# Side-chain replacements in a nanobody against a DoxX family membrane protein

Target, a DoxX family membrane protein: MNENIGHLVALIYGVPFIWIGVKHFIDPEWFEPIVPEILGSARFWVYASGAFEILLGIGIIHPMYRSEAALGMALMLIALYWANLNMWINDIPIGGNTFSNRAHVLRGIIQAALIGAALWIGDWIPSRR

Starting nanobody, numbered sequentially along the chain: QVQLVESGGGLVQPGGSLRLSCAASGFVFSLKWMAWFRQAPGKEREGVSWLKIGYGYTTYVDSVKDRFTISRHNANNTVYLQMNMLKPEDTAIYYCAAKKTPLSLLDAEDFDYWGQGTQVTVSS

Structure prediction before any mutation:
């Protein structure tokens, strides 16, 4: 990957996660309904995931830590998919609406793409050089 | 399966310059970091400079910052260490090292492949 293109892609990926992480602290009530009840305090998990998103977003932007942060982001996205499955299996409404099976499949595809992009940005995917 | 061969060592006066080369061969596409370490007589091997392959990110131990520059020539899989303003304290055997993981664990034990070393002597 070209060094300048790699830095740009890392910014495009990392900045939105930093922003969403900050939003977890500004408006935690918006995020709380998707936290699975088995985990306990929704407020704690919203704050914890927000902190991880900020730290991992910053780490992806920094070239020294990009590979570690990208791996952490991929793992976090895998773990967060549990909340998506909870919403799908239990038909949990968001903003007063439930989602179709097609919408949940699309969300899974998008999640897989974000995981793949993280691994690619972090140089975890083998390539010829 | 990766071989590293250093060259460019020698005797130089204080204030002089040397350029070390490390040619990598074999499965070089698997490498994620390359680095220079050095070992002075009676001392432990210490890291000098590191280069993250792909991004081009470089870092240095404080004692050589602003005097040494690590660089890489992609076409021939060769990493260089340009050493300027050399001091007697820089006298050591210099080793090229490489690792397959992209993680920023950069101590000597984290590196998978090693060259045989090249002597650098800074003396008047």
């Amino acid at each position: 990957m070209n060094e300048n293109i790699g830095h740009l892609v890392a910014l495009i990926y990392g900045v939105p996660f930093i922003w969403i992480g900050v939003k977890h602290f500004i408006d935690p009530e918006w995020f709380e309904p998707i936290v699975p009840e088995i985990l306990g305090s929704a407020r704690f998990w919203v704050y914890a995931s927000g902190a991880f998103e900020i730290l991992l977003g910053i780490g992806i932007i920094h070239p020294m830590y990009r590979s570690e942060a990208a791996l952490g982001m991929a793992l976090m996205l895998i773990a967060l998919y549990w909340a998506n499955l909870n919403m799908w299996i239990n038909d949990i409404p968001i903003g007063g609406n439930t989602f179709s099976n097609r919408a949940h499949v699309l969300r899974g595809i998008i999640q897989a793409a974000l995981i793949g992009a993280a691994l690619w940005i972090g140089d975890w995917i083998p390539s010829r050089r | 399966q990766v071989q590293l061969v250093e060259s460019g060592g020698g005797l130089v006066q204080p204030g002089g310059s040397l350029r070390l080369s490390c040619a990598a061969s074999g499965f070089v596409f698997s490498l994620k970091w390359m680095a220079w370490f050095r070992q002075a007589p009676g001392k432990e091997r210490e890291g000098v400079s590191w280069l993250k392959i792909g991004y081009g990110y470089t870092t240095y131990v404080d004692s050589v910052k602003d005097r040494f520059t690590i660089s890489r020539h992609n076409a021939n899989n060769t990493v260089y260490l340009q050493m300027n303003m050399l001091k007697p304290e820089d006298t050591a055997i210099y080793y090229c090292a490489a690792k397959k993981t992209p993680l920023s664990l950069l101590d000597a034990e984290d590196f998978d492949y090693w060259g045989q070393g090249t002597q650098v002597t800074v003396s008047s």

Every structure and every effect on binding described here is a computed prediction, not a measurement.

## Tyrosine 55 to lysine

With tyrosine 55 to lysine in the binder's CDR2, is binding tightened or loosened?

Result: Greatly loosened, by the look of the prediction. Tyr55 rests against target Arg66 and hydrogen-bonds to the backbone of target Ile121, whereas the mutant has no reliable placement. A positive charge beside Arg66 may be repelled. The starting design remains the parent sequence, on which the next mutant is built.

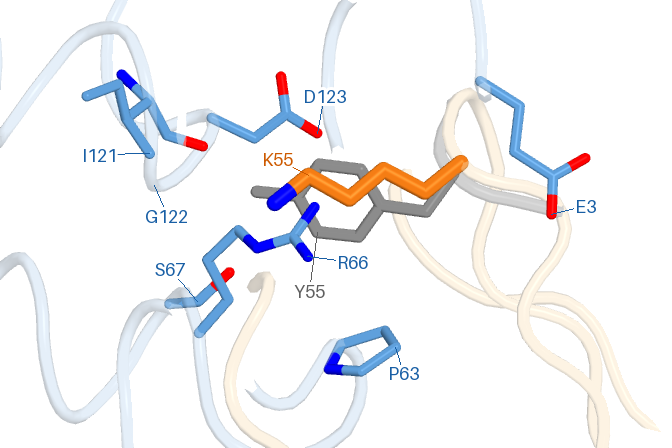
Tyrosine 55 to lysine, overlaid on the earlier pose near target Arg66 and Ile121, with the old side chain gray, the new one orange and target residues blue. Dashes in these pictures mark polar contacts in a single prediction; the description keeps to bonds found in a majority of the models.

## Lysine 52 to leucine

Suppose we introduce lysine 52 to leucine in CDR2. What happens to binding?

Result: Predicted binding decreases sharply, and Lys52 stays. The lysine hydrogen-bonds to target Ser67, and with leucine no convincing complex emerges. This spot probably needs a polar tip, which leucine lacks.

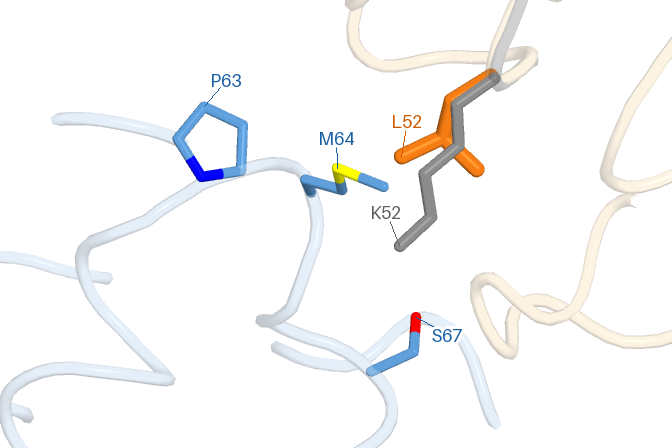
Lysine 52 to leucine, overlaid on the earlier pose beside target Pro63, Met64 and Ser67.

## Proline 102 to asparagine

Is proline 102 to asparagine, in CDR3, likely to strengthen binding?

Result: Yes, the prediction says so, and Asn102 joins the parent sequence. Proline lies against target Ser67 and Trp124. Asparagine keeps both contacts and adds hydrogen bonds to Ser67 and the backbone of target Gly122 and Asp123. Its ability to donate hydrogen bonds, which proline cannot do, plausibly explains the gain.

Elsewhere, binder Lys52 trades its Ser67 bond for a salt bridge with Asp123, binder Leu106 meets target Met64, and binder Lys32 stops packing against Asp123.

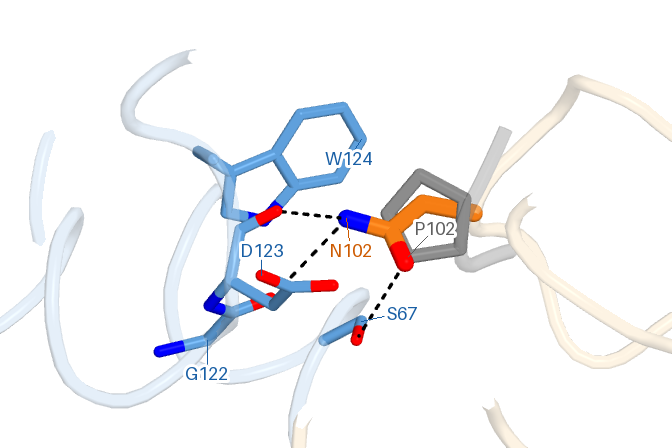
Proline 102 to asparagine, with target Ser67, Gly122, Asp123 and Trp124.

## Glycine 54 to threonine

If we change glycine 54 to threonine in CDR2, does the binder hold on any differently?

Result: Not really; the modelled hold is about the same, and the replacement is not kept. Glycine only grazes target Met1 and Asp123, while threonine packs against Asp123 and hydrogen-bonds to it. Binder Lys52 and Tyr55 exchange partners, however, and both Lys32 and Lys52 of the binder lose a bond to Asp123, so gains and losses may cancel.

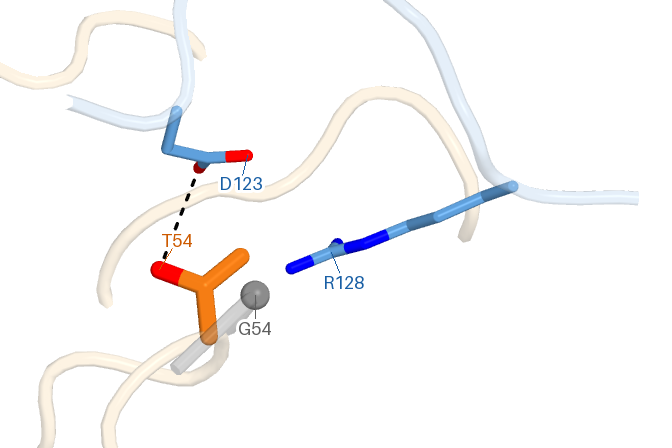
Glycine 54 to threonine, with target Asp123 and Arg128.

## Threonine 59 to phenylalanine

Does threonine 59 to phenylalanine, in CDR2, tighten or loosen binding?

Result: It is predicted to loosen it greatly, so Thr59 stays. The threonine has no lasting contact with the target, yet the mutant cannot be placed with confidence. The contacts do not explain this loss.

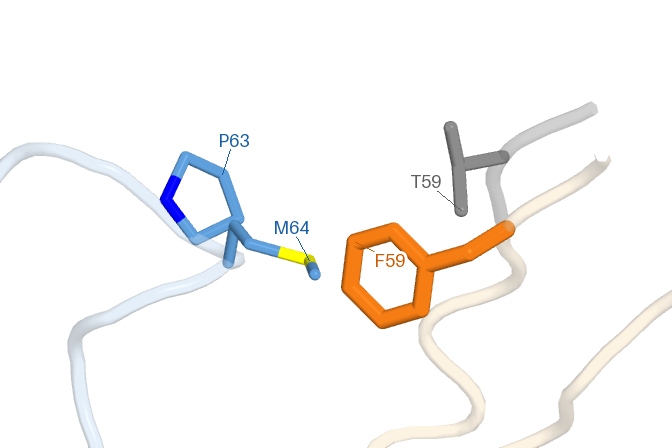
Threonine 59 to phenylalanine, with target Pro63 and Met64.

## Tyrosine 55 to proline

What happens to binding if we introduce tyrosine 55 to proline?

Result: Computed binding falls steeply, and the parent sequence stands. Tyr55 now lies against target Pro63, Arg66 and Asp123 and hydrogen-bonds to the Pro63 backbone. The mutant finds no dependable pose. Proline restricts the backbone and lacks an amide hydrogen, so it may distort CDR2.

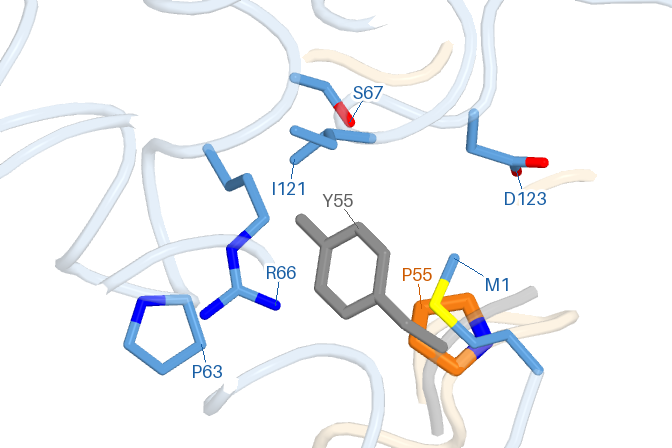
Tyrosine 55 to proline, overlaid on the earlier pose near target Pro63, Arg66 and Asp123.

## Leucine 103 to proline

Is leucine 103 to proline, in CDR3, likely to strengthen binding?

Result: No, it is expected to weaken it severely, and Leu103 stays. Leucine rests on target Glu68, while the mutant's position on the target is uncertain. Proline may both remove that packing and bend the loop between binder Asn102 and Ser104, which each hydrogen-bond to the target.

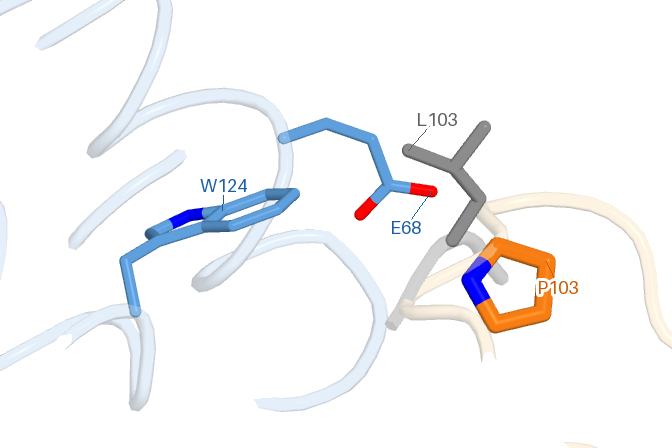
Leucine 103 to proline, overlaid on the earlier pose beside target Glu68 and Trp124.

## Tyrosine 55 to glutamate

If we swap in the tyrosine 55 to glutamate mutant, does the binder hold on any differently?

Result: Yes, it is predicted to hold on better, and Glu55 enters the parent sequence. Tyrosine's contacts with target Arg66 and Asp123 go, as does its hydrogen bond to target Pro63. Glutamate packs against Pro63 and target His7, bonding to His7 through its own backbone. Binder Lys52 leaves Asp123 for target Ser67 and the Pro63 backbone, and binder Tyr57 reaches target His62. Binder Lys32 loses its bond to the Asp123 backbone, and binder Leu106 leaves target Met64.

Given lysine's result here, negative charge may suit the neighborhood of Arg66, although Glu55 forms no salt bridge.

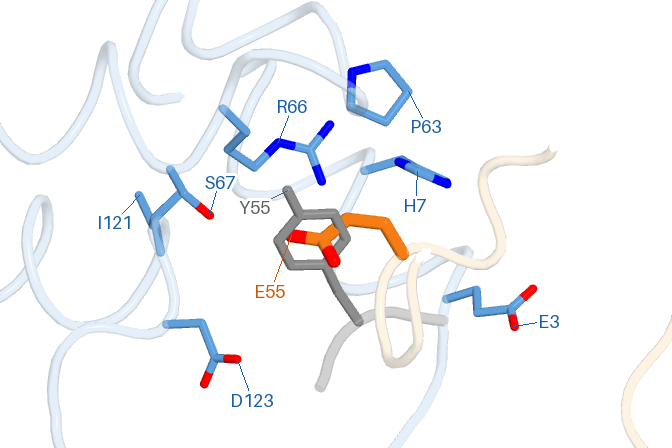
Tyrosine 55 to glutamate, with target His7, Pro63, Arg66 and Asp123.

## Lysine 32 to tyrosine

With lysine 32 to tyrosine in CDR1, is binding tightened or loosened?

Result: Much loosened, going by the prediction, so Lys32 is retained. It packs against target Asp123 and forms a salt bridge with it, despite lying near the like charge of target Arg129. Tyrosine yields no trustworthy complex, suggesting that the salt bridge outweighs any repulsion.

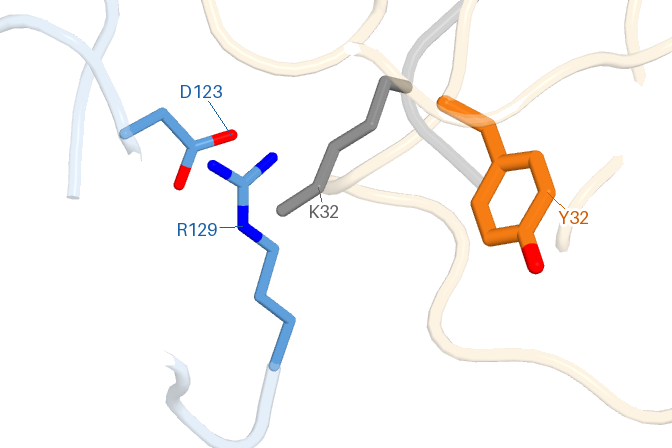
Lysine 32 to tyrosine, overlaid on the earlier pose beside target Asp123 and Arg129.

## Aspartate 107 to glycine

Suppose we introduce aspartate 107 to glycine in CDR3. What happens to binding?

Result: Predicted binding stays put, as does the parent sequence. Neither residue steadily touches the target, which probably explains why losing the charge matters so little.

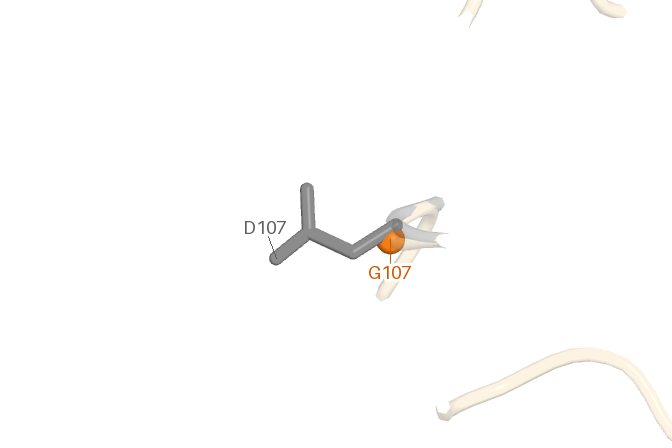
Aspartate 107 to glycine, with no target residue near enough to draw.

## Phenylalanine 29 to aspartate

Is phenylalanine 29 to aspartate, in CDR1, likely to strengthen binding?

Result: No, it is predicted to be about neutral and is not adopted. The ring lies against target Arg128, whereas aspartate merely brushes target Arg129. The ring's contact seems to contribute little.

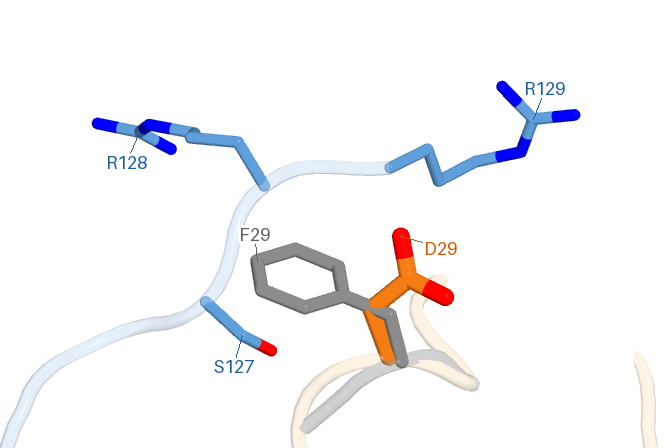
Phenylalanine 29 to aspartate, with target Ser127, Arg128 and Arg129.

## Phenylalanine 29 to glutamate

If we change phenylalanine 29 to glutamate, is the hold any different?

Result: Not really; the computed hold is much as before, and Phe29 stays. The packing against target Arg128 disappears, and the longer acid finds no steady partner. Placing a negative charge near arginines does not guarantee a salt bridge.

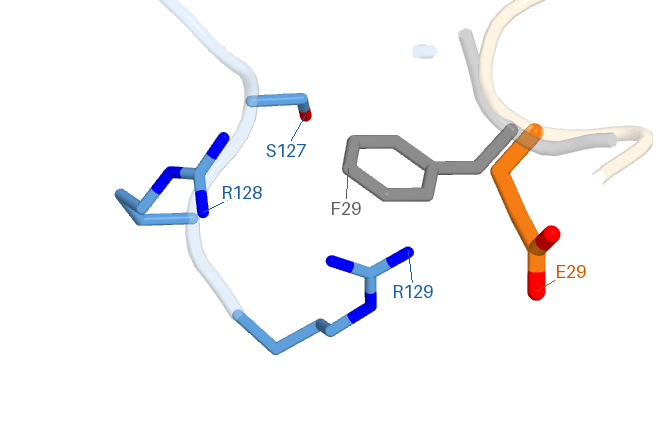
Phenylalanine 29 to glutamate, with target Ser127, Arg128 and Arg129.

## Methionine 34 to valine, isoleucine 53 to threonine and glycine 54 to methionine

With methionine 34 to valine in CDR1, plus isoleucine 53 to threonine and glycine 54 to methionine in CDR2, is binding tightened or loosened?

Result: Tightened, as modelled, and all three join the parent sequence. Position 34 has no stable target contact before or after. Ile53 only skims target Arg129, while Thr53 hydrogen-bonds to it. Gly54 hardly reaches target Glu3 and Arg129, while the long, flexible Met54 lies against target Asp123, Arg128 and Arg129. Binder Phe29, Lys32 and Lys52 also gain hydrogen bonds, to target Arg129, Asp123 and Met64 respectively.

A closer fit to the target's C-terminal end may account for the gain, but no single replacement can take the credit.

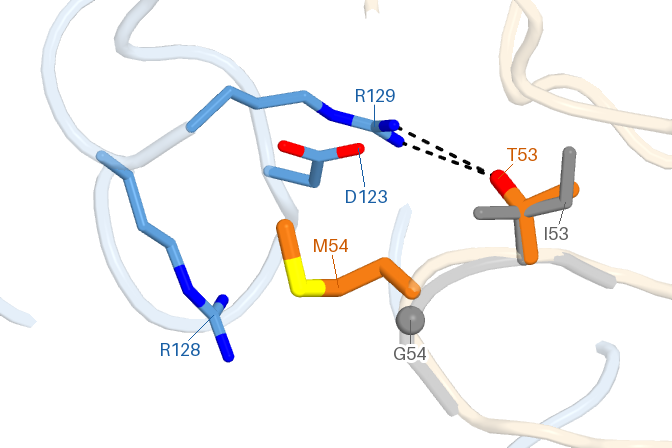
Glycine 54 to methionine and isoleucine 53 to threonine, with target Asp123, Arg128 and Arg129.

## Glycine 56 to leucine

What happens to binding when we introduce glycine 56 to leucine in CDR2?

Result: Predicted binding drops heavily, and Gly56 stays. Glycine grazes target Glu3, and leucine makes no lasting contact. The salt bridge from binder framework Arg72 to Glu3 vanishes, along with hydrogen bonds from binder Phe29 to target Arg129 and binder Lys52 to target Met64. The loop may need a backbone shape that glycine adopts more easily.

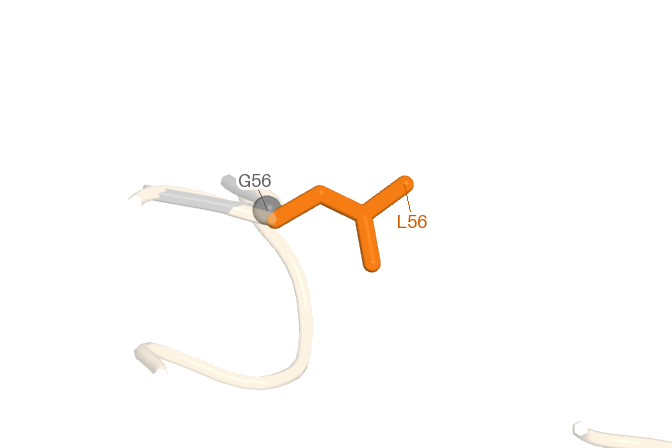
Glycine 56 to leucine, with the earlier binder overlaid on the new pose and no target residue near enough to draw.

## Phenylalanine 29 to tryptophan, leucine 31 to glutamate and threonine 53 to tryptophan

Are phenylalanine 29 to tryptophan and leucine 31 to glutamate in CDR1, together with threonine 53 to tryptophan in CDR2, likely to strengthen binding?

Result: No, they are expected to weaken it, and none is kept. Binder positions 29 and 53 lose their hydrogen bonds to target Arg129, which Trp29 only brushes and Trp53 packs against. Glu31 bonds to Arg129 through its backbone, where Leu31 scarcely makes contact, and binder Trp33 meets target Met64. Meanwhile, binder Met54 comes off target Arg128 and Arg129, and binder Lys32 loses its bond to the target's Asp123 backbone. The larger rings may crowd this region, though the three effects cannot be separated.

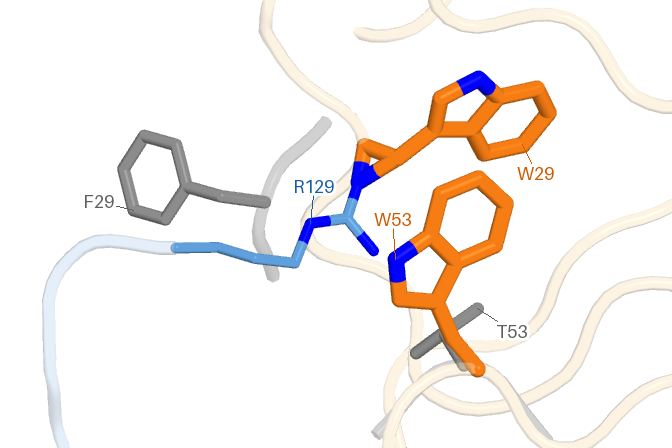
Phenylalanine 29 to tryptophan and threonine 53 to tryptophan, with target Arg129.

## Serine 104 to methionine

If we change serine 104 to methionine in CDR3, does the binder hold on any differently?

Result: Yes, its predicted hold weakens, and Ser104 stays. Both residues pack against target Met64 and bond to target Glu68 through their backbone. Methionine adds contact with target Tyr65 but gives up serine's side-chain hydrogen bond to Glu68. The small hydroxyl appears to be worth more than the extra nonpolar surface.

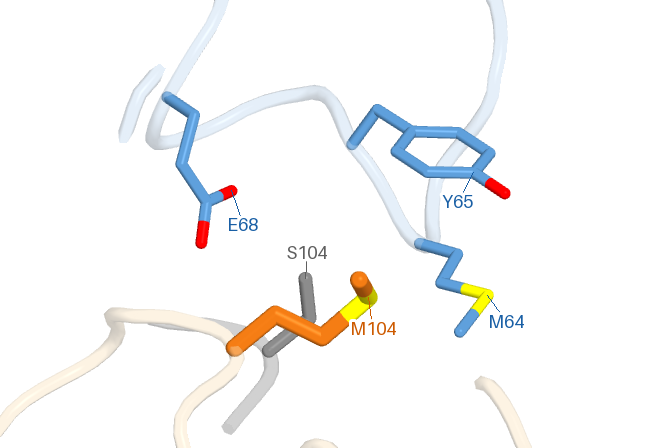
Serine 104 to methionine, with target Met64, Tyr65 and Glu68.

## Which design comes out best?

The best design carries methionine 34 to valine, isoleucine 53 to threonine, glycine 54 to methionine, tyrosine 55 to glutamate and proline 102 to asparagine. It is predicted to bind far better than the starting nanobody, with a confidently modelled interface.

Final sequence: QVQLVESGGGLVQPGGSLRLSCAASGFVFSLKWVAWFRQAPGKEREGVSWLKTMEGYTTYVDSVKDRFTISRHNANNTVYLQMNMLKPEDTAIYYCAAKKTNLSLLDAEDFDYWGQGTQVTVSS

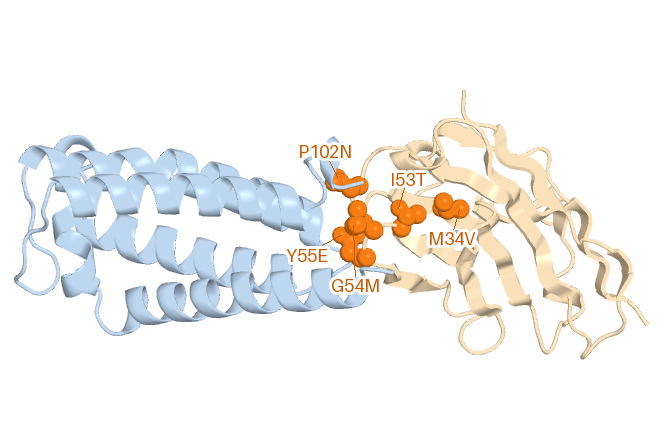
The whole final complex, with the target pale blue, the binder pale orange and the side chains that differ from the start as orange spheres.

## What does this target want from a binder?

In the binder's CDR3, the predictions favor compact hydrogen-bonding side chains on either side of Leu103, which packs against target Glu68 and Trp124. An amide at 102 suits target Ser67 and the Gly122–Asp123 backbone, and a hydroxyl at 104 suits Glu68.

In CDR1 and CDR2, they favor lysine at 32 for target Asp123, lysine at 52 for target Ser67 and the nearby backbone, and glutamate at 55 beside target His7 and Pro63. Binder Thr53 and Met54, favored as a group with Val34, offer a hydrogen bond and flexible packing around target Arg129. Binder Tyr57 covers target His62 to Met64 and binder Arg72 pairs with target Glu3, though neither is tested by replacement.

The predictions show no clear gain from acids at binder position 29, threonine at 54 or glycine at 107. They argue against proline at 55 or 103, lysine at 55, tyrosine at 32, leucine at 52, added bulk at 56, 59 or 104, and tryptophans at 29 and 53 combined with glutamate at 31.